Mutations in a minibinder designed against protoporphyrinogen oxidase

The binder covers a surface of protoporphyrinogen oxidase from Bacillota formed by a methionine-rich helix and several neighbouring loops. All structures and outcomes described here are predicted by a model, and none has been measured.

Target sequence: MKTMIAYASKSGTAKRCAERLAARIPGSALVDLHREKPDPSGYDQVIVGGSVRIGALHRDAKQYLDGAKPVLLKKRLAIFLCAGNEEGVEKVLENNVDPELRAHAERMVSFGGELNPEHLGGFERMMMKMVTKVANSEKDKLPKLFPERVDALAELFK

Starting binder, 64 residues: DDDDDDRAERVLARLMRYVRLNPNVSPSTVAAYVMEQFDDDQPDPGRAILEDVLAYLAEQRRRQ

In silico complex, binder last:
Amino acid sequence: MKTMIAYASKSGTAKRCAERLAARIPGSALVDLHREKPDPSGYDQVIVGGSVRIGALHRDAKQYLDGAKPVLLKKRLAIFLCAGNEEGVEKVLENNVDPELRAHAERMVSFGGELNPEHLGGFERMMMKMVTKVANSEKDKLPKLFPERVDALAELFK
Amino acid sequence: DDDDDDRAERVLARLMRYVRLNPNVSPSTVAAYVMEQFDDDQPDPGRAILEDVLAYLAEQRRRQ
């Protein structure tokens, strides 16, 4: 099975997830959608994903999905998001991915997001302290990455 | 410069549009977005935006 993994990354999280997928799917091609828009016609399986910021899938990933839609509908397809807000994932998919692609995709999954205040600069730590003053409930949890979801998707697409 | 002021206005407008339509958004999601738009070289616009948006969210939660 010839697999392409196409990603668009803002902060590096989606890139690392795509690299983890590629390491677990032998012979896969890893493509940065910021640098090129690959022709999916030569692949049997395509995984497309990207970062999400306040309800928006990364522009390069969204544009690729829209532009390659006729070919992607003929391929085994998975879509991934790197989104820190679990409550919003279904809405993000509805607002950013064409209904035909959503119906066609074998899997649509969020890998979560990353935020580690202990490794942030003073500016970022100040901002997270401001968040903590407002975020005093369980629904305001810091974003978390779920590497097991990356591995599960890779296993499905081996 | 002028691009920085325009960016701050765009970031605030986009965030406010989003939070008005999505009042249950996590404050950490808002902060993460702001942190990507500004860095240690430009702390004041990011801080001001986050303060405004978090104050809005806090007020909406009190009305519930």
């Amino acid at each position: 099975m010839k697999t392409m993994i196409a990603y668009a990354s803002k902060s590096g999280t989606a890139k690392r997830c795509a690299e983890r997928l590629a390491a677990r799917i032998p012979g896969s091609a890893l493509v940065d959608l910021h640098r090129e828009k690959p022709d999916p016609s030569g692949y049997d399986q395509v995984i497309v994903g990207g970062s999400v910021r306040i309800g928006a899938l990364h522009r390069d990933a969204k544009q690729y999905l829209d532009g390659a839609k006729p070919v992607l509908l003929k391929k085994r397809l998975a879509i991934f998001l790197c989104a820190g807000n679990e409550e919003g994932v279904e809405k993000v998919l509805e607002n950013n991915v064409d209904p035909e692609l959503r119906a066609h995709a074998e899997r649509m999954v969020s890998f979560g997001g990353e935020l580690n205040p202990e490794h942030l600069g003073g500016f970022e730590r100040m901002m997270m302290k401001m968040v903590t003053k407002v975020a005093n409930s369980e629904k305001d949890k810091l974003p978390k990455l779920f590497p097991e979801r990356v591995d599960a998707l890779a296993e499905l697409f081996k | 410069d002028d691009d920085d002021d325009d960016r701050a206005e765009r970031v605030l407008a986009r965030l406010m549009r989003y939070v008005r339509l999505n009042p249950n958004v996590s404050p950490s999601t808002v902060a993460a977005y702001v942190m990507e738009q500004f860095d240690d070289d430009q702390p004041d616009p990011g801080r001001a935006i986050l303060e405004d948006v978090l104050a809005y969210l806090a007020e909406q939660r009190r009305r519930q």

Each trial mutates the incumbent, meaning the best design so far, and is compared with it. Mutated residues always belong to the binder, and the residues they contact belong to the target.

Trial 1. Leucine 15 to methionine, in helix 1, is combined with glutamate 36 to glutamine, in helix 2. Neither original residue has known partners, because the model cannot confidently place the starting binder. Predicted binding is weaker. The variant cannot be placed either, so contacts offer no explanation.

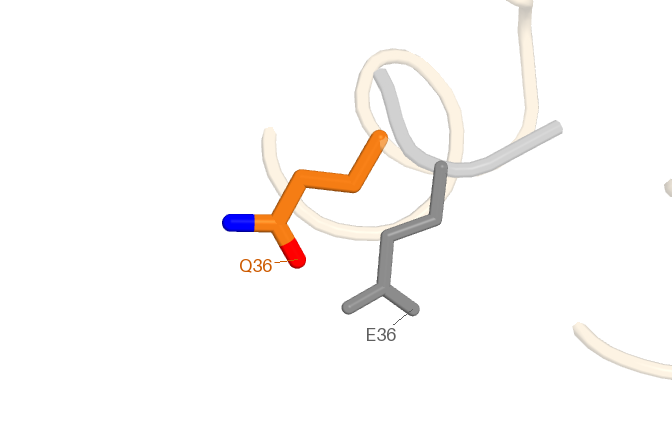
Glutamate 36 to glutamine, with the old binder overlaid on the new pose, old side chain gray and new orange; target residues, blue in close-ups, are too distant to appear. Dashes in these pictures mark polar contacts in a single prediction; the description keeps to bonds found in a majority of the models.

Trial 2. Leucine 15 to tyrosine puts an aromatic ring at the same helix 1 position, whose contacts are unknown. The model finds this variant less likely to bind. Its placement remains uncertain, and the starting design stays.

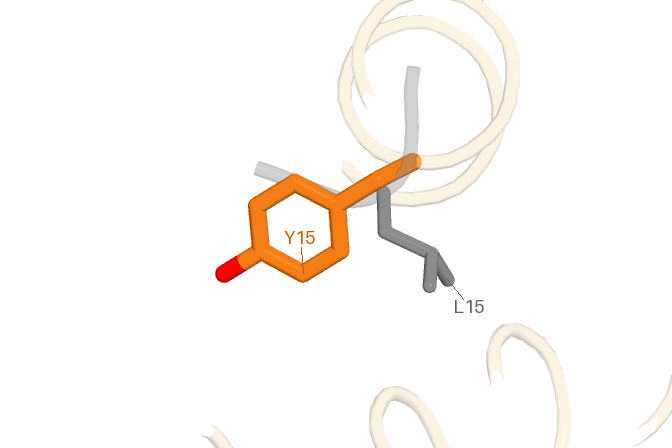
Leucine 15 to tyrosine, with the old binder overlaid on the new pose and no target residue near enough to draw.

Trial 3. Aspartate 39 to phenylalanine replaces a charged loop residue that has no assignable partner. The mutation is predicted to diminish binding. No reliable pose emerges to show why.

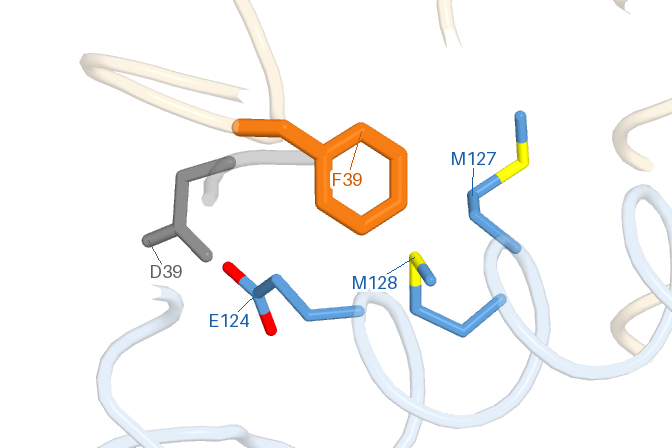
Aspartate 39 to phenylalanine, with the old binder overlaid on the new pose, near target Glu124, Met127 and Met128.

Trial 4. Threonine 29 to valine exchanges a hydroxyl for a methyl group in helix 2, again with no known contacts beforehand. This is predicted to be advantageous, and the variant becomes the incumbent. The binder now has a defined pose, with Val29 against target Asn85. A nonpolar group is probably cheaper to bury here than a hydroxyl.

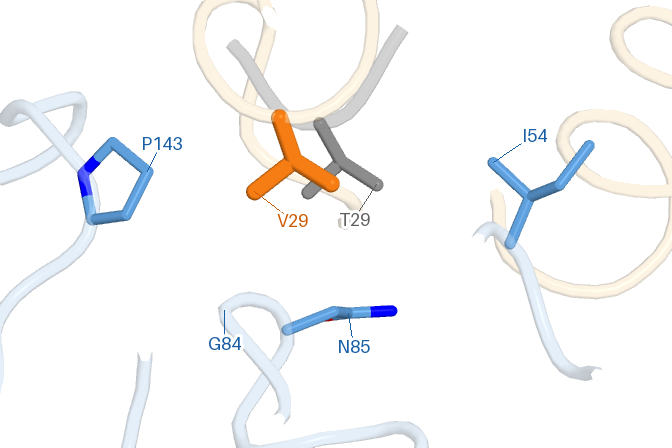
Threonine 29 to valine, with target Ile54, Gly84, Asn85 and Pro143.

Trial 5. Serine 28 to leucine alters a helix 2 residue that hydrogen-bonds to the backbone of target Lys141 and touches Leu142. The mutation is predicted to be tolerated, without clear gain, and is not kept. Leucine contacts Met128, Val131, Asp140, Lys141 and Leu142, while other contacts shift. The wider packing may just offset the lost hydrogen bond.

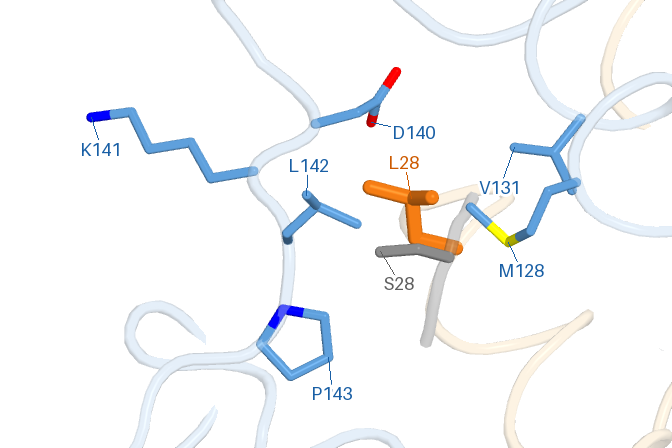
Serine 28 to leucine, with target Met128, Val131 and Asp140 through Pro143.

Trial 6. Arginine 14 to histidine shortens a helix 1 side chain that lies against target Ile54 and hydrogen-bonds to its backbone. Predicted binding is weaker, and the pose becomes uncertain. Histidine may lack the reach to make that bond.

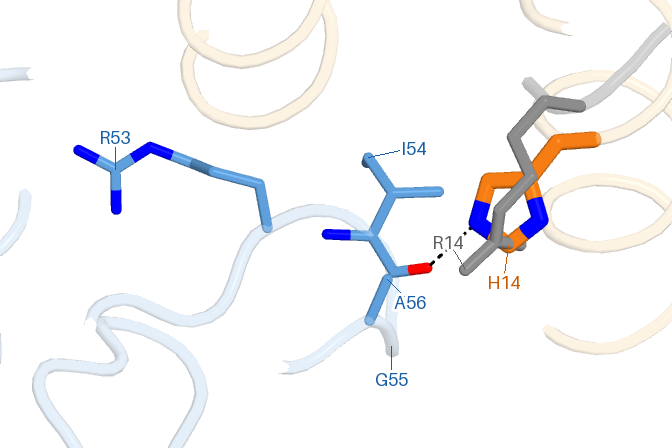
Arginine 14 to histidine, beside target Arg53 through Ala56.

Trial 7. Glycine 46 to aspartate adds a side chain in helix 3, where the binder only grazes target Met127. The change is predicted to be damaging. The model no longer settles on a pose, perhaps because a carboxylate fits poorly so near a nonpolar surface.

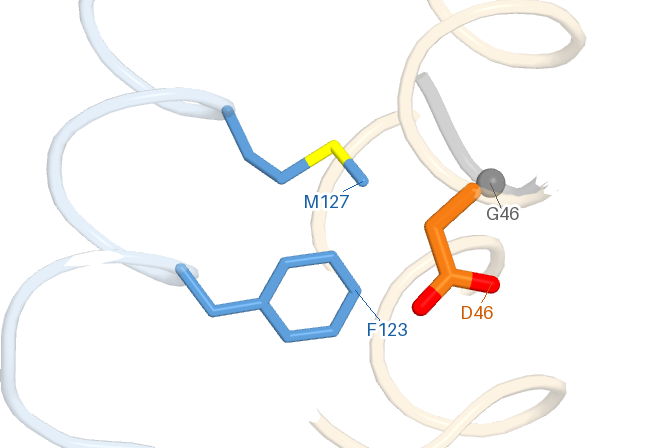
Glycine 46 to aspartate, overlaid on the earlier pose, with target Phe123 and Met127.

Trial 8. Tyrosine 33 to isoleucine replaces a helix 2 ring that rests on target Arg53 and Ile54. By the model, the variant is less likely to bind, and its placement is unreliable. A branched, wholly nonpolar side chain may be a poor match for the arginine and exposed backbone of this loop.

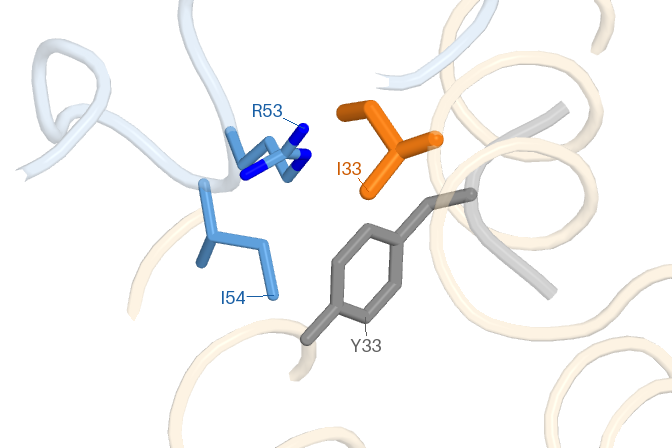
Tyrosine 33 to isoleucine, with target Arg53 and Ile54.

Trial 9. Serine 28 to tyrosine revisits the residue that bonds to the backbone of target Lys141 and touches Leu142. It is predicted to boost binding and is carried forward. Tyrosine reaches everything leucine did and also Ala135, while binder Met35 gains contact with target Met128. The long, flat ring probably fills the space between the target's helix and loop well enough to outweigh the lost bond.

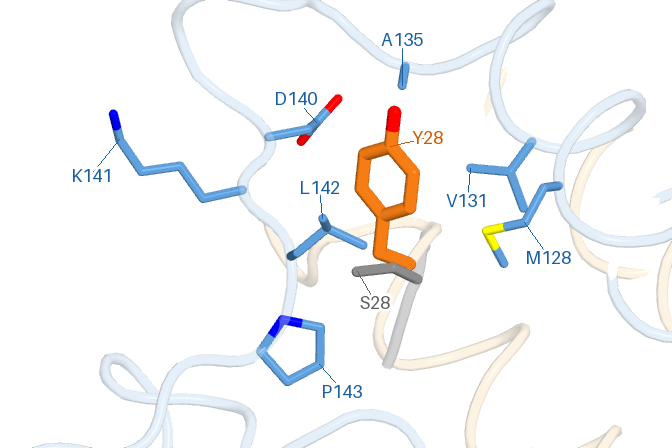
Serine 28 to tyrosine, with target Met128, Val131, Ala135 and Asp140 through Pro143.

Trial 10. Alanine 31 to asparagine enlarges a helix 2 residue in marginal contact with target Met128 and Val131. Predicted binding is much weaker, with no dependable pose. There is probably little room here, and no partner for a buried amide.

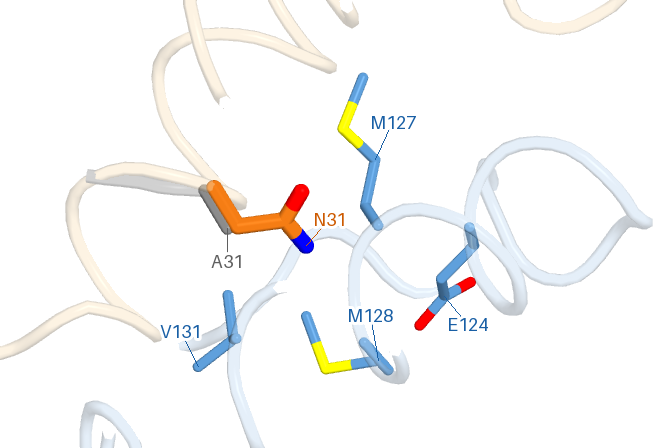
Alanine 31 to asparagine, overlaid on the earlier pose, with target Glu124, Met127, Met128 and Val131.

Trial 11. Arginine 17 to alanine trims a helix 1 residue with no consistent target contact. Predicted binding is essentially unchanged, and the incumbent stays. Alanine makes no lasting contact either, as expected for a position outside the interface.

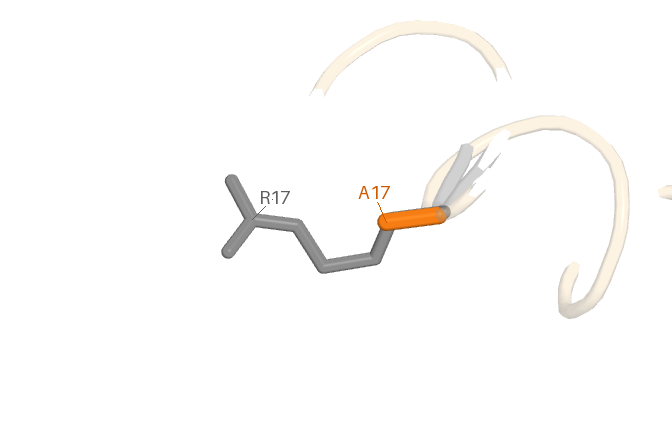
Arginine 17 to alanine, with no target residue near enough to draw.

Trial 12. Proline 27 to valine accompanies tyrosine 33 to aspartate, both in helix 2. The proline touches target Val131, Ala135 and Asp140, and the tyrosine touches Arg53 and Ile54. The pair is predicted to be advantageous, and both are kept. Each retains its partners and adds a hydrogen bond: the backbone of Val27 to Asp140, and Asp33 to the backbone of Ile54. Binder Glu36 and Leu50 also gain contacts. Valine has the backbone NH that proline lacks, and aspartate can accept a bond that isoleucine cannot, but the credit cannot be divided between them.

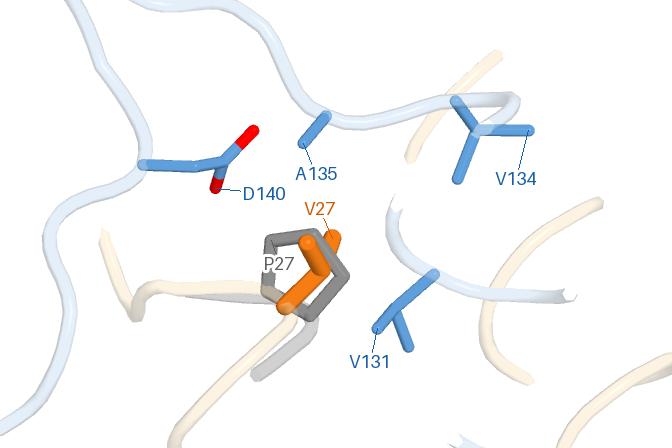
Proline 27 to valine, with target Val131, Val134, Ala135 and Asp140.

Trial 13. Arginine 14 to phenylalanine is paired with valine 27 to leucine. The arginine lies against target Ile54, while the valine touches Val131, Ala135 and Asp140. The model finds the variant far less likely to bind. Phe14 still meets Ile54, and Leu27 keeps the backbone bond to Asp140 but trades Val131 and Ala135 for Val134. Leucine may be too long for this site, although either mutation could be responsible.

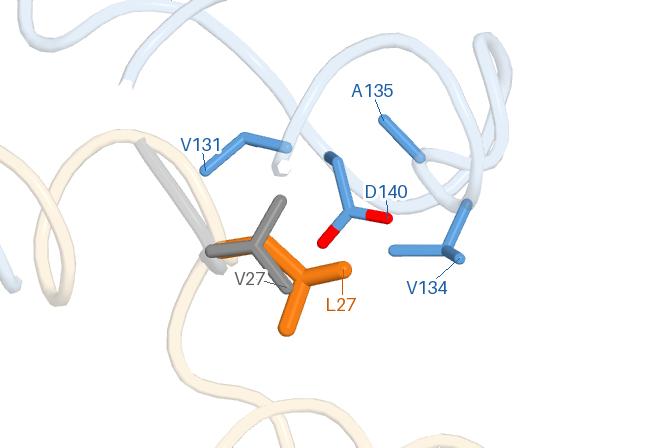
Valine 27 to leucine, with target Val131, Val134, Ala135 and Asp140.

Trial 14. Leucine 15 to lysine introduces a charge where helix 1 now leans on target Ile54. This is predicted to be severely damaging, and the binder can no longer be placed with confidence. Since the earlier methionine and tyrosine variants also fared worse, leucine's shape may matter as well as its nonpolar character.

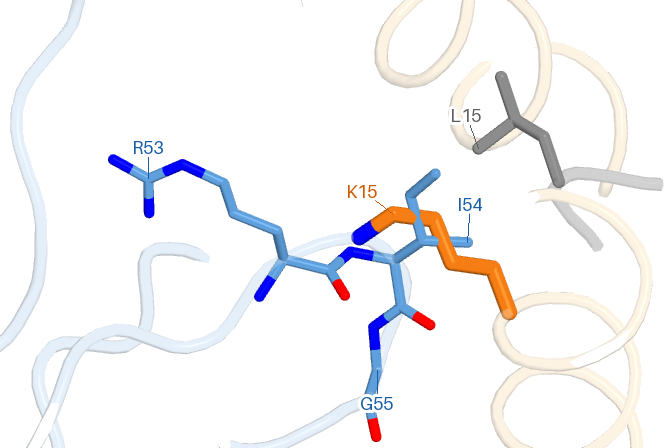
Leucine 15 to lysine, overlaid on the earlier pose, with target Arg53, Ile54 and Gly55.

Trial 15. Tyrosine 28 to isoleucine is combined with leucine 50 to phenylalanine, in helix 3. The tyrosine spans the target from Met128 to Leu142, and the leucine sits on Met127, Met130 and Val131. Together they are predicted to diminish binding greatly. Phe50 keeps the same partners, whereas Ile28 touches only Leu142. The vacated space is a plausible cause, though crowding by Phe50 is not excluded.

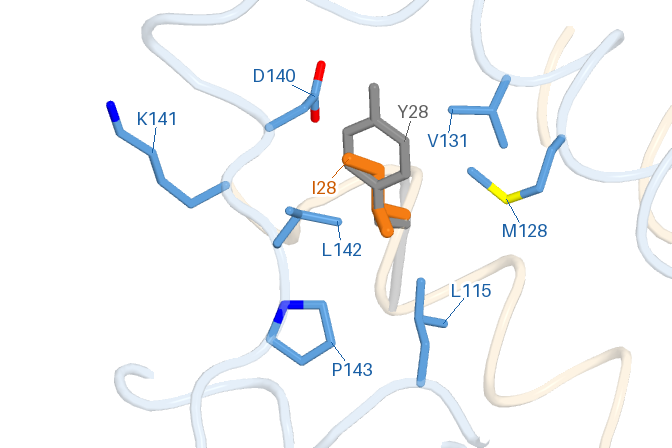
Tyrosine 28 to isoleucine, with target Leu115, Met128, Val131 and Asp140 through Pro143.

Trial 16. Glutamate 36 to serine shortens a helix 2 residue that touches target Lys10, hydrogen-bonds to the backbone of Ser11 and forms a salt bridge with Arg53. Predicted binding is stronger, and the variant becomes the incumbent. Serine merely touches Arg53, and binder Gln64 loses a hydrogen bond to target Lys139. These contacts do not explain the gain.

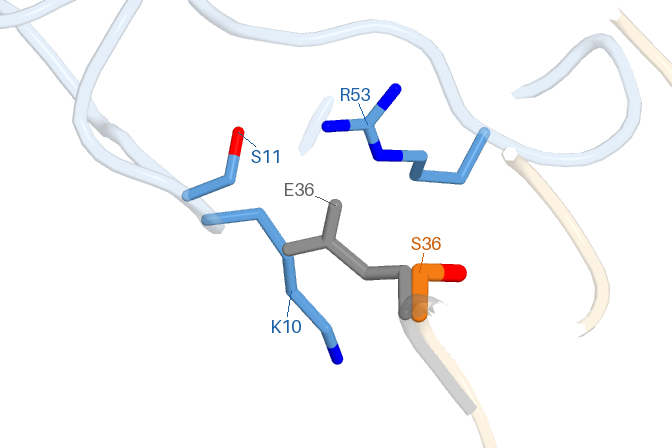
Glutamate 36 to serine, with target Lys10, Ser11 and Arg53.

Trial 17. Alanine 32 to aspartate, in helix 2, comes with proline 43 to alanine and glutamate 51 to arginine, in helix 3. The alanine grazes target Leu115, the proline touches Phe123 and the glutamate touches Met130. The set is predicted to boost binding, and all three are retained. Asp32 lies against Leu115 and forms a salt bridge with Arg53, as does binder Asp33. Ala43 stays on Phe123, while Arg51 hardly reaches Met130. Charge pairing around Arg53 is the likeliest explanation, but no mutation is tested alone.

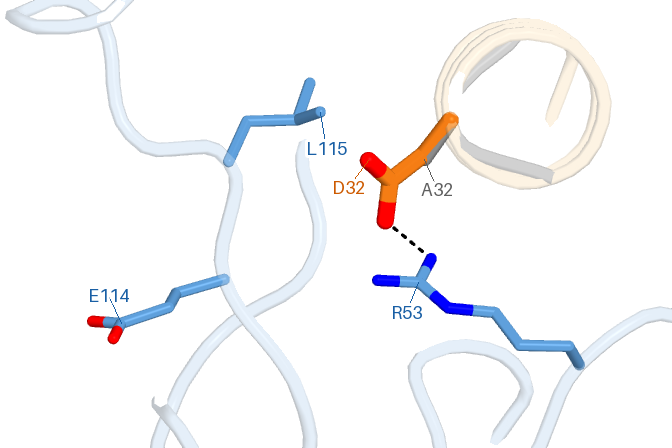
Alanine 32 to aspartate, with target Arg53, Glu114 and Leu115.

Trial 18. Asparagine 24 to arginine, in a loop, is paired with arginine 47 to methionine, in helix 3. The asparagine hydrogen-bonds to target Glu87, and the arginine lies along Met126 and Met130. The pair is predicted to be tolerated but about neutral, and is not adopted. Arg24 forms a salt bridge with Glu87 and Met47 adds Met127, while binder Met35 loses target Phe123 and gains Met128. The new interactions may be worth little more than those they replace.

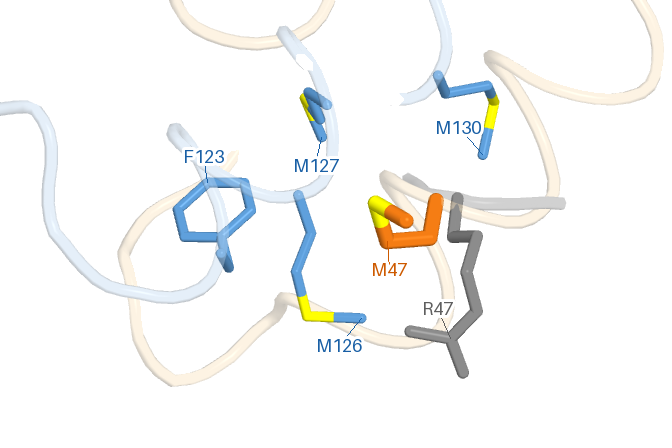
Arginine 47 to methionine, with target Phe123, Met126, Met127 and Met130.

The best design is the one from trial 17. It has a confidently modelled interface and is predicted to be far more likely to bind than the starting binder.

Final sequence: DDDDDDRAERVLARLMRYVRLNPNVSVYVVADDVMSQFDDDQADPGRAILRDVLAYLAEQRRRQ

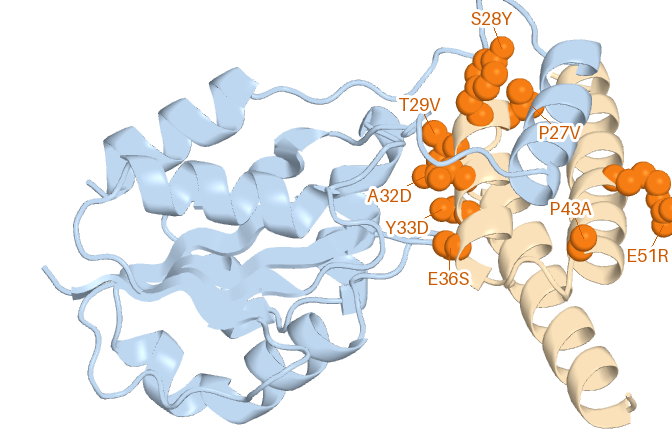
The final complex, with the target pale blue, the binder pale orange and side chains that differ from the start as orange spheres.

The predictions favor a binder that covers the target's nonpolar helix, from Phe123 to Ala135, while engaging the adjacent loops. Binder Val34, Met35, Leu50 and Leu54 supply nonpolar cover. Position 28 does best with tyrosine, which spans the helix and the loop around Leu142. Valine suits position 29, beside target Gly84 and Pro143, and appears to suit position 27, where a free backbone NH can bond to target Asp140.

At target Arg53, the favored arrangement is aspartate at binder positions 32 and 33, each introduced alongside other mutations, with a small serine at 36. Binder Arg14, Leu15 and Tyr18 cover target Ile54, and Asn24 and Arg61 pair with target Glu87 and Asp140.

The predictions argue against larger polar side chains at binder positions 31 and 46, lysine at 15, histidine at 14 and isoleucine at 33. Leucine at 27 and isoleucine at 28 are suspect, though neither is tested alone. Extra contacts or salt bridges do not by themselves ensure stronger predicted binding.